Researcher: The target is a PadR-like family transcriptional regulator from Clostridium.

Target sequence: MSIKDFIPMSETAYYILLSLTEERHGYAVMQYVSKLTNERINLGPGTLYGTLSKLEKTDLVMITKQENKRKYYKITEQGEEVLEAEIQRIEELYTNGREVFSNGRK

Starting nanobody, numbered sequentially: QVQLVETGGGLVQAGGSLRLSCAASGNISSIMSMGWFRQAPGKQRELVAAIGRLGAARYADSVKGRFTISRDNTKGSVYLQMNSLKPEDTAVYYCAARVRITYPDYYQYWGRGTQVTVSS

A model of the two together, with the target as the first chain:
């Protein structure tokens, strides 16, 4: 599958993938995303684990270990590429949008 | 701009080992991922291994368990440890760096390549 098959990402998938640049179990992902977004995004377990399952099945994250029935996840190399591509897409959207409102010059 | 220089190629007996090095210079902070590609005569260039900024690695199936890619982000270096070499590993090996994601997908910077020859 090519990188373009994974973008644009949903906001939820983006933040979950971003949180997994460090190894985390699911509850830690929920806590991280809530804190990072100043509680704008509070993931429910269904959305969280459904998204984690999709990311794992498509090889964007991998399960690194399981302790006390908790699975730990971390981003894969393919996941890093997808994350970088999405960041690049967002940066282009932001830059072009700001250019339109700055005065139309360029 | 980024410049890439490969070293470490050569002639080696089957079953042997070789370590390739790639030194990056220029704007190395812009590099997202680095990889090793190879091209044998009459064949298309193929990915051998890639490594991301965070150290996650991906390998072609044909080299899994025999080759190990590693990266030193501080030096801007990438390495390929090649063990249990086979004659079919004979190729020119290229270091490549990605600074931007493109569609179609390609790496923006390439070294000149280093020849690896595995004799029986």
């Amino acid at each position: 599958m090519s990188i373009k098959d994974f973008i644009p990402m949903s906001e939820t998938a983006y933040y979950i993938l971003l949180s997994l640049t460090e190894e985390r179990h699911g509850y830690a992902v929920m806590q991280y995303v809530s804190k990072l977004t100043n509680e704008r995004i509070n993931l429910g377990p269904g959305t969280l684990y459904g998204t984690l399952s999709k990311l794992e099945k498509t090889d964007l994250v991998m399960i690194t270990k399981q302790e006390n029935k908790r699975k730990y996840y971390k981003i894969t190399e393919q996941g890093e590429e997808v994350l970088e591509a999405e960041i690049q897409r967002i940066e282009e959207l932001y830059t072009n949008g700001r250019e339109v409102f700055s005065n139309g010059r360029k | 701009q980024v410049q890439l220089v490969e070293t470490g190629g050569g002639l080696v007996q089957a079953g042997g080992s070789l370590r390739l090095s790639c030194a990056a210079s220029g704007n190395i902070s812009s590099i997202m991922s680095m990889g090793w590609f190879r091209q044998a005569p009459g064949k298309q260039r193929e990915l051998v291994a890639a490594i991301g900024r965070l150290g996650a690695a991906r390998y072609a199936d044909s080299v899994k368990g025999r080759f190990t890619i590693s990266r030193d982000n501080t030096k801007g270096s990438v390495y390929l440890q090649m063990n249990s070499l086979k004659p079919e590993d004979t190729a020119v090996y290229y270091c490549a760096a990605r600074v931007r994601i493109t569609y179609p997908d390609y790496y923006q910077y390439w070294g000149r390549g280093t020849q690896v020859t595995v004799s029986s």

Modeller: The structures and binding effects are all predictions, not measurements, and may be mistaken.

Researcher: Could A50D with D105E boost the binder's affinity for the target?

Modeller: No, predicted binding falls sharply. The binder's Ala50 only grazes target Glu77, as its Asp105 does target Ile3, and the mutant has no reliable docking position. Extra negative charge near a glutamate may be unwelcome, but the mutations can't be separated.

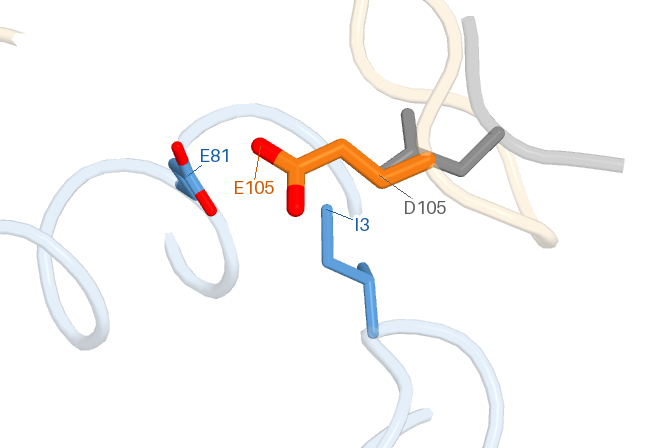
D105E overlaid on the parent's pose near target Ile3 and Glu81, with the old side chain gray, the new one orange and target residues blue. Here and below, any dashes link polar atoms that lie close in one sampled model; the text goes by what most predictions agree on, which may be fewer bonds.

Researcher: Is D105F deleterious to binding?

Modeller: Yes, it is predicted to be strongly deleterious here, leaving no credible complex. The slight contact between binder Asp105 and target Ile3 doesn't explain so large a loss.

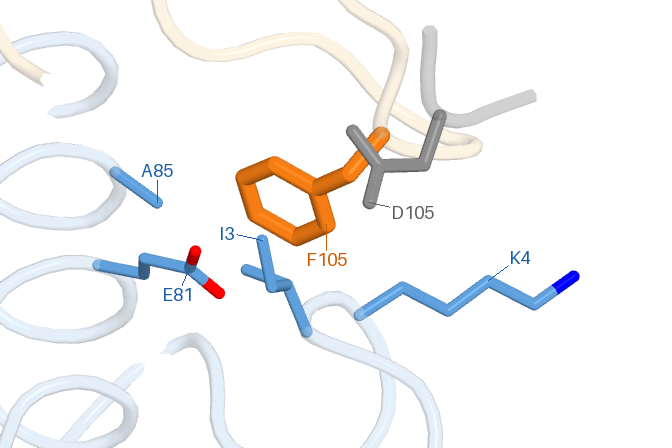
D105F overlaid on the parent's pose near target Ile3 and Glu81.

Researcher: Does A56Y with I101L weaken binding?

Modeller: Yes, greatly, in the prediction. Binder Ala56 rests against target Thr76 and Glu77, while binder Ile101 lies against target Ile3 and Ala85 and hydrogen-bonds through backbone to Gln88. The mutant finds no dependable fit; either tyrosine's bulk or leucine's different branching could be responsible.

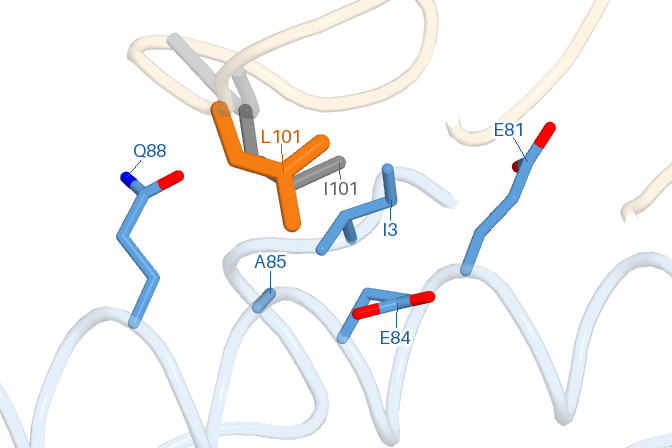
I101L overlaid on the parent's pose near target Ile3, Ala85 and Gln88.

Researcher: Quick question: do L54R and Y103R make it bind better?

Modeller: No, modelled binding is much worse, with no settled pose. Binder Leu54 sits against target Thr21 and Glu80, and binder Tyr103 against target Lys4 and Ile7. Arginines may replace that packing poorly, and one would bring positive charge near the lysine.

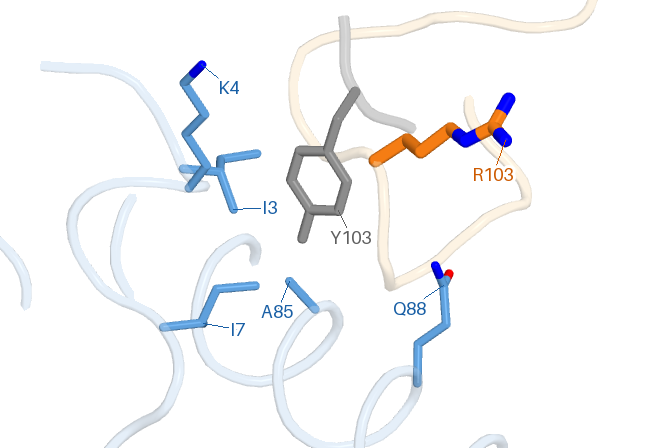
Y103R overlaid on the parent's pose near target Lys4 and Ile7.

Researcher: Is L54N with I101L something I'd regret ordering, binding-wise?

Modeller: Probably; predicted binding gets far worse, and placement becomes uncertain. Asparagine offers less nonpolar surface than the binder's Leu54 presents to target Thr21. I101L has now appeared in two poor mutants, though never alone.

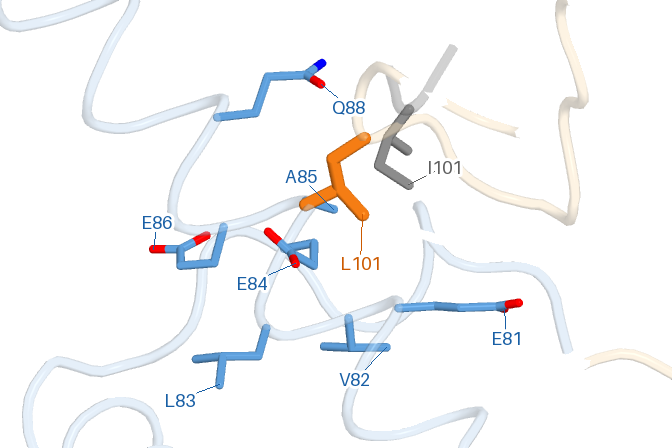
I101L overlaid on the parent's pose near target Glu84, Ala85 and Gln88.

Researcher: Could M32H with L54H boost affinity?

Modeller: No, a steep drop is predicted. Binder Met32, in CDR1, leans on target Glu84, and binder Leu54, in CDR2, on target Thr21 and Glu80. No convincing complex forms with the histidines, whose rigid, polar rings may suit either site poorly.

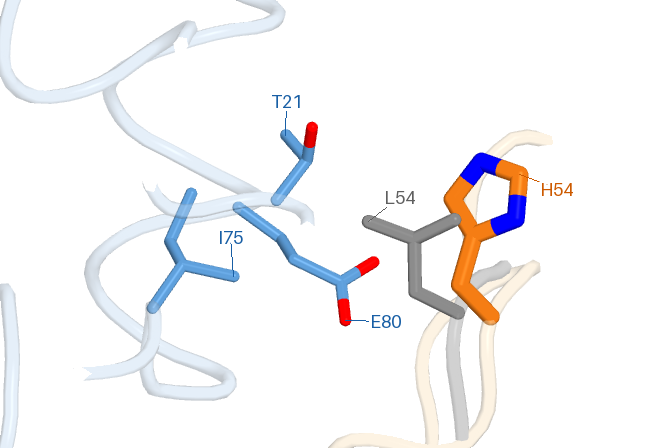
L54H overlaid on the parent's pose near target Thr21 and Glu80.

Researcher: Is L54F with Y106E deleterious?

Modeller: No, it is predicted to be highly advantageous, and becomes the parent sequence. Binder Phe54 keeps leucine's packing on target Thr21 and Glu80 and its backbone hydrogen bond to Glu80, adding one to target Lys74. Binder Ala50 now settles against target Glu77 and binder Ile101 against target Glu84, although binder Arg53 loses its salt bridge to that glutamate.

Binder position 106 makes no lasting contact before or after. That suggests the phenylalanine ring seats the loop better, but Y106E could contribute indirectly.

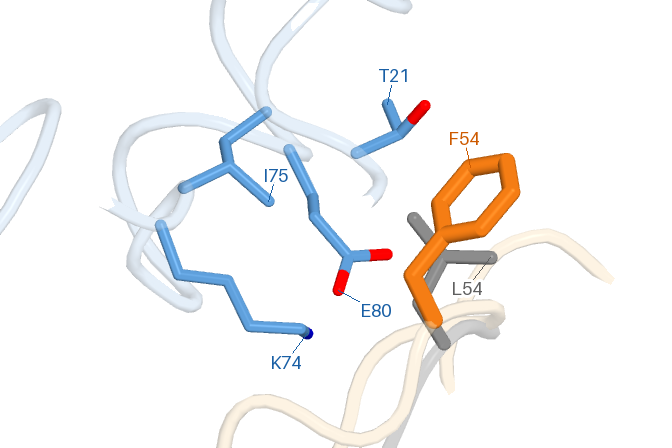
L54F with target Thr21, Lys74 and Glu80.

Researcher: Does M32N weaken binding?

Modeller: No, it strengthens predicted binding and joins the parent sequence. Like methionine, binder Asn32 touches target Glu84, but it also forms a hydrogen bond to it. An amide is a good donor for a carboxylate, which plausibly explains this single mutation's gain.

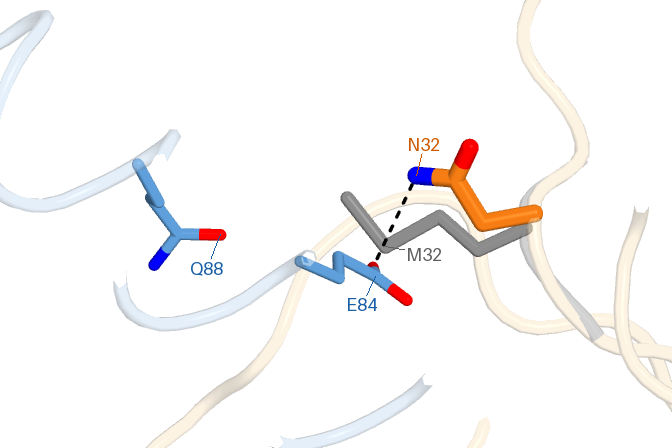
M32N with target Glu84 and Gln88.

Researcher: Do A56E and R58K make it bind better?

Modeller: No, it is expected to bind far worse, without a trustworthy pose. In the parent, binder Ala56 nestles against target Thr76 and Glu77 and has a backbone hydrogen bond to Glu80, while binder Arg58 forms salt bridges with target Glu77 and Glu81. A new glutamate could be repelled here, and lysine may not reproduce arginine's reach.

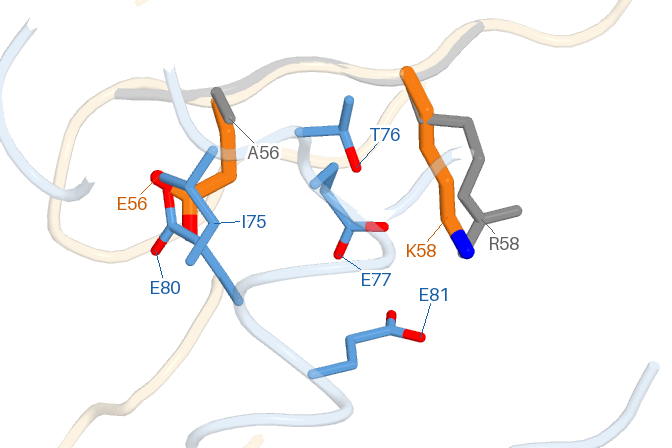
A56E and R58K overlaid on the parent's pose near target Glu77, Glu80 and Glu81.

Researcher: Would I regret ordering R53N with F54Y?

Modeller: Probably; computed binding collapses, and no clear arrangement emerges. Binder Arg53 and Phe54 both hold target Glu80 through backbone hydrogen bonds. Losing a positive charge beside an acidic surface may hurt, or tyrosine's hydroxyl may not fit near target Thr21.

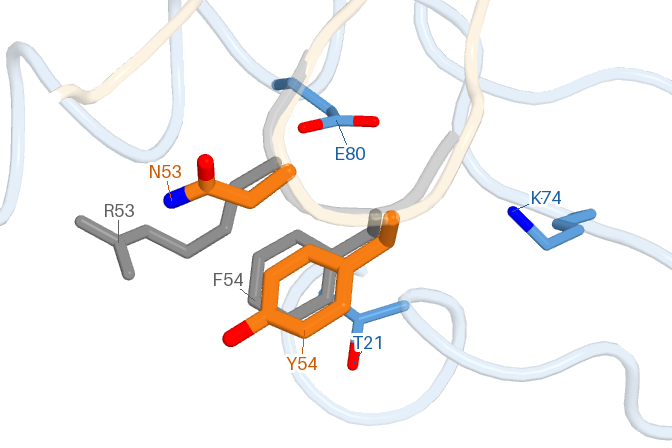
R53N and F54Y overlaid on the parent's pose near target Thr21, Lys74 and Glu80.

Researcher: Could A50K with D105F boost affinity?

Modeller: Yes, the prediction improves, and both enter the parent sequence. Binder Lys50 keeps alanine's contact with target Glu77 and adds salt bridges to Glu77 and Glu81. Binder Asp105 sits close to the like-charged target Glu81 in the previous parent; Phe105 removes that charge and lies against target Ile3 and Glu81. The binder's Arg58 and Arg98 give up their bridges to target Glu81 and pair with target Asp59 and Glu84, respectively.

D105F alone does badly in the starting design, so its effect seems to depend on Lys50, the earlier mutations, or both.

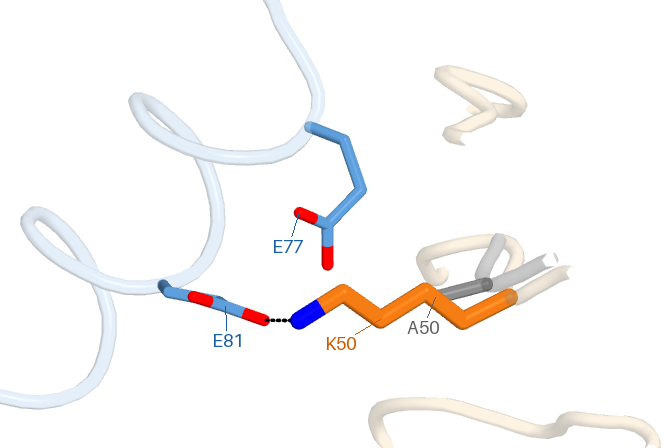
A50K with target Glu77 and Glu81.

Researcher: Is A56W with F105K deleterious?

Modeller: Yes, predicted binding declines. Binder Trp56 hydrogen-bonds to target Glu80, but loses alanine's backbone bond there and its contact with target Thr76. Binder Gly55 also lets go of target Glu80. Binder Lys105 gains a salt bridge to target Glu81, while binder Lys50 loses its own, along with its packing on target Glu77. The new bonds seem to displace existing ones.

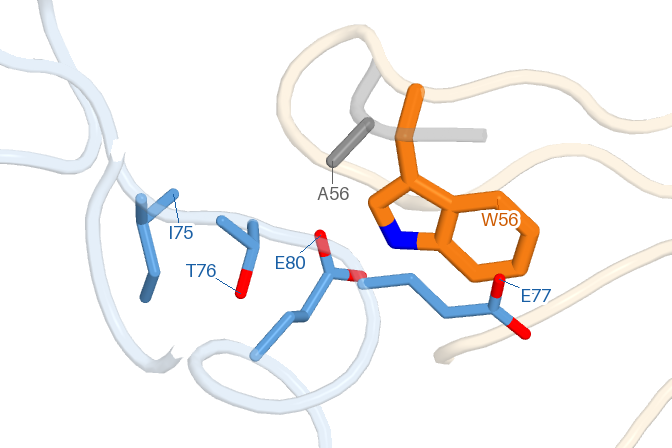
A56W with target Thr76, Glu77 and Glu80.

Researcher: Does F54R with A56Y weaken binding?

Modeller: Yes, severely, according to the prediction, which gives no dependable pose. The binder's Phe54 and Ala56 both fit against target Glu80. Trading the ring for a flexible, charged chain while enlarging the alanine may unseat CDR2.

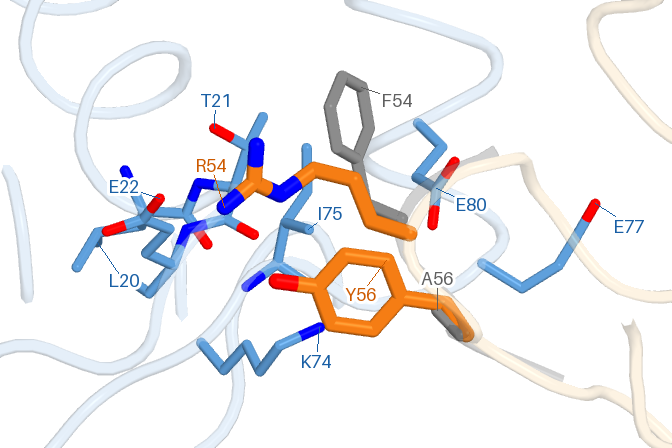
F54R and A56Y overlaid on the parent's pose near target Thr21, Glu77 and Glu80.

Researcher: Does A57Y make it bind better?

Modeller: No, predicted binding stays about the same, and the parent is kept. Alanine and tyrosine at this binder position both just brush target Glu77, so the ring apparently finds little to engage.

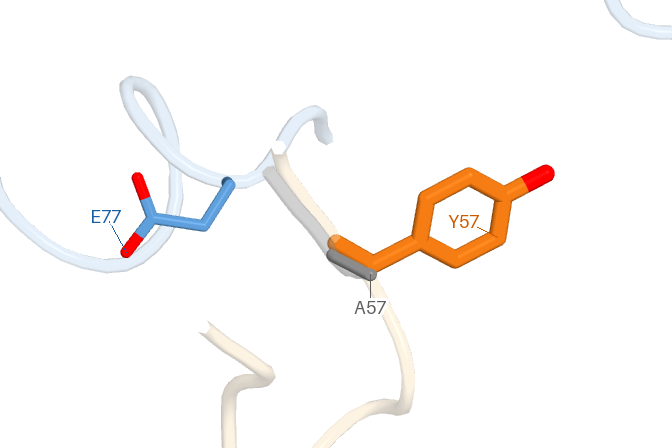
A57Y with target Glu77.

Researcher: Would I regret ordering F54S with A56H?

Modeller: Probably; modelled binding is far worse, and the docking is unresolved. Serine would offer little of binder Phe54's packing on target Thr21 and Glu80, while histidine could crowd binder Ala56's place beside target Thr76.

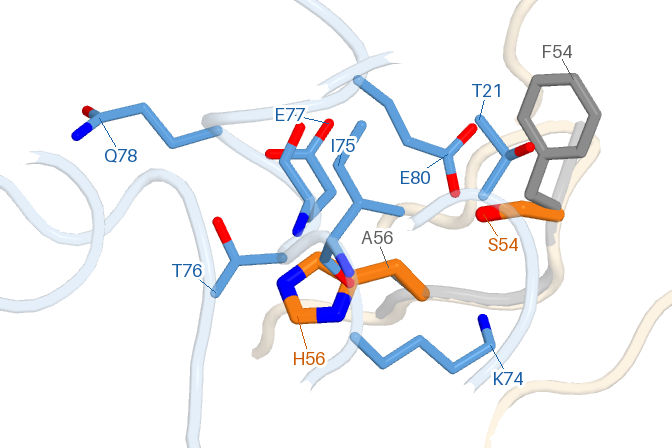
F54S and A56H overlaid on the parent's pose near target Thr21, Thr76 and Glu80.

Researcher: Could R58Y with Y103W boost affinity?

Modeller: No, predicted binding stays level, so neither is adopted. Binder Tyr58 keeps arginine's contact with target Glu77 but lacks its salt bridge to target Asp59. Binder Trp103 still lies along target Lys4 and also reaches Ile3, which binder Ile101 no longer touches. Gains and losses may cancel.

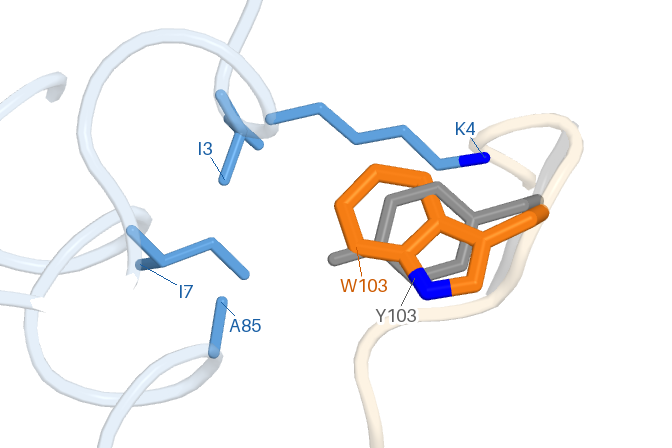
Y103W with target Ile3 and Lys4.

Researcher: Is F54V with R100T deleterious?

Modeller: Yes, the prediction worsens. Binder Val54 still contacts target Thr21 and Glu80 but loses the backbone bond to Lys74, and binder Gly55 and Ala56 lose theirs to target Glu80. Binder Thr100 scarcely reaches target Gln88, where arginine rests. Regained salt bridges, binder Arg53 to target Glu84 and binder Arg98 to target Glu81, apparently don't compensate.

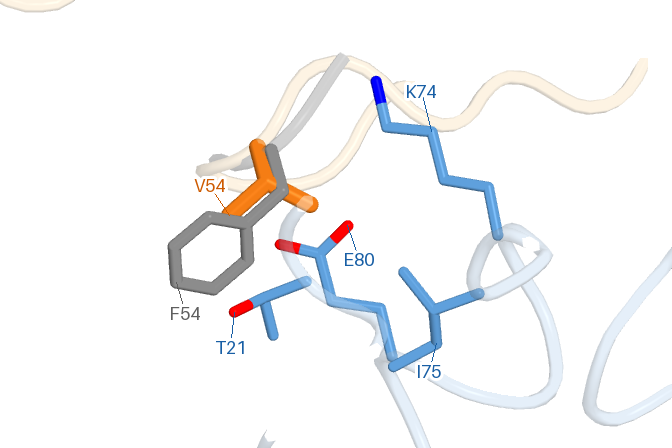
F54V with target Thr21, Lys74 and Glu80.

Researcher: Does F54R with R100N weaken binding?

Modeller: Yes, the predicted loss is large, with no reliable complex. The mutations replace binder Phe54's ring beside target Thr21 and shorten the binder side chain touching target Gln88. Every mutant with Arg54 so far fares badly, which casts suspicion on it, though each carries another mutation.

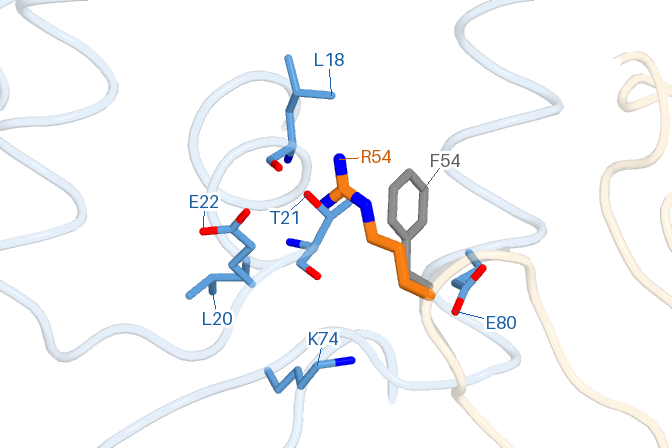
F54R overlaid on the parent's pose near target Thr21, Lys74 and Glu80.

Researcher: Do I101S and Y103E make it bind better?

Modeller: No, it is predicted to bind worse. Binder Ile101 packs across target Ile3, Glu81, Glu84, Ala85 and Gln88. Serine keeps the backbone bond to target Gln88 and adds hydrogen bonds to Glu84, but surrenders that packing. Binder Glu103 swaps tyrosine's contact with target Lys4 for a hydrogen bond to target Ser2. The polar bonds seem a poor exchange for the lost surface.

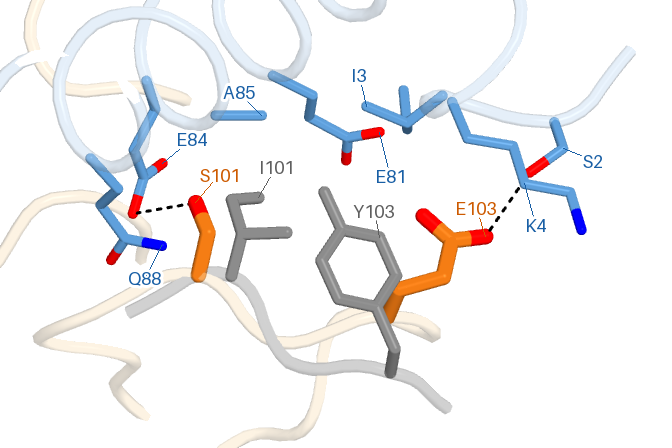
I101S and Y103E with target Ser2, Ile3, Lys4, Glu84 and Gln88.

Researcher: Which design comes out best, and what does this target want?

Modeller: The best carries M32N, A50K, L54F, D105F and Y106E. It is predicted to bind far better than the start, with a confidently modelled interface.

Final sequence: QVQLVETGGGLVQAGGSLRLSCAASGNISSINSMGWFRQAPGKQRELVAKIGRFGAARYADSVKGRFTISRDNTKGSVYLQMNSLKPEDTAVYYCAARVRITYPFEYQYWGRGTQVTVSS

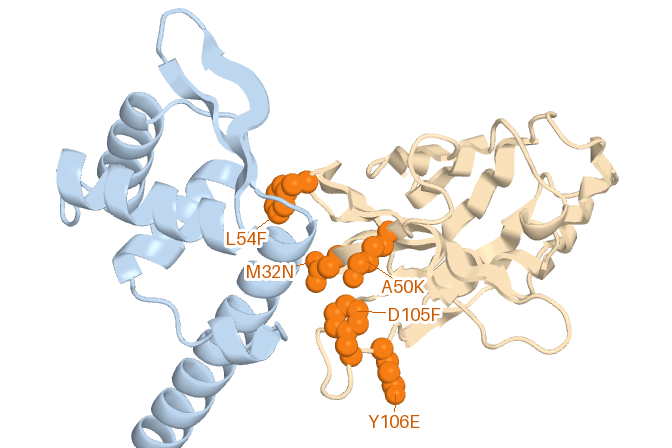
The final complex, with the target pale blue, the binder pale orange and side chains that differ from the start as orange spheres.

The predictions favor positive charges and hydrogen-bond donors facing the target's acidic helix: binder Lys50 at target Glu77 and Glu81, and binder Asn32 and Arg98 at target Glu84. Binder residues 53 to 56 grip target Glu80 through backbone hydrogen bonds, best with phenylalanine at 54 and a small alanine at 56. In CDR3, they favor broad packing: binder Ile101 across target Ile3 and the helix, Arg100 against target Gln88, an aromatic at 103 against target Lys4 and, in this background, Phe105 beside target Ile3 and Glu81.

They disfavor acidic residues facing the target's glutamates, polar or small replacements at binder position 54, bulk at 56, and trading Ile101's packing for hydrogen bonds. Most of this evidence comes from paired mutations, so the preferences at individual positions remain inferences.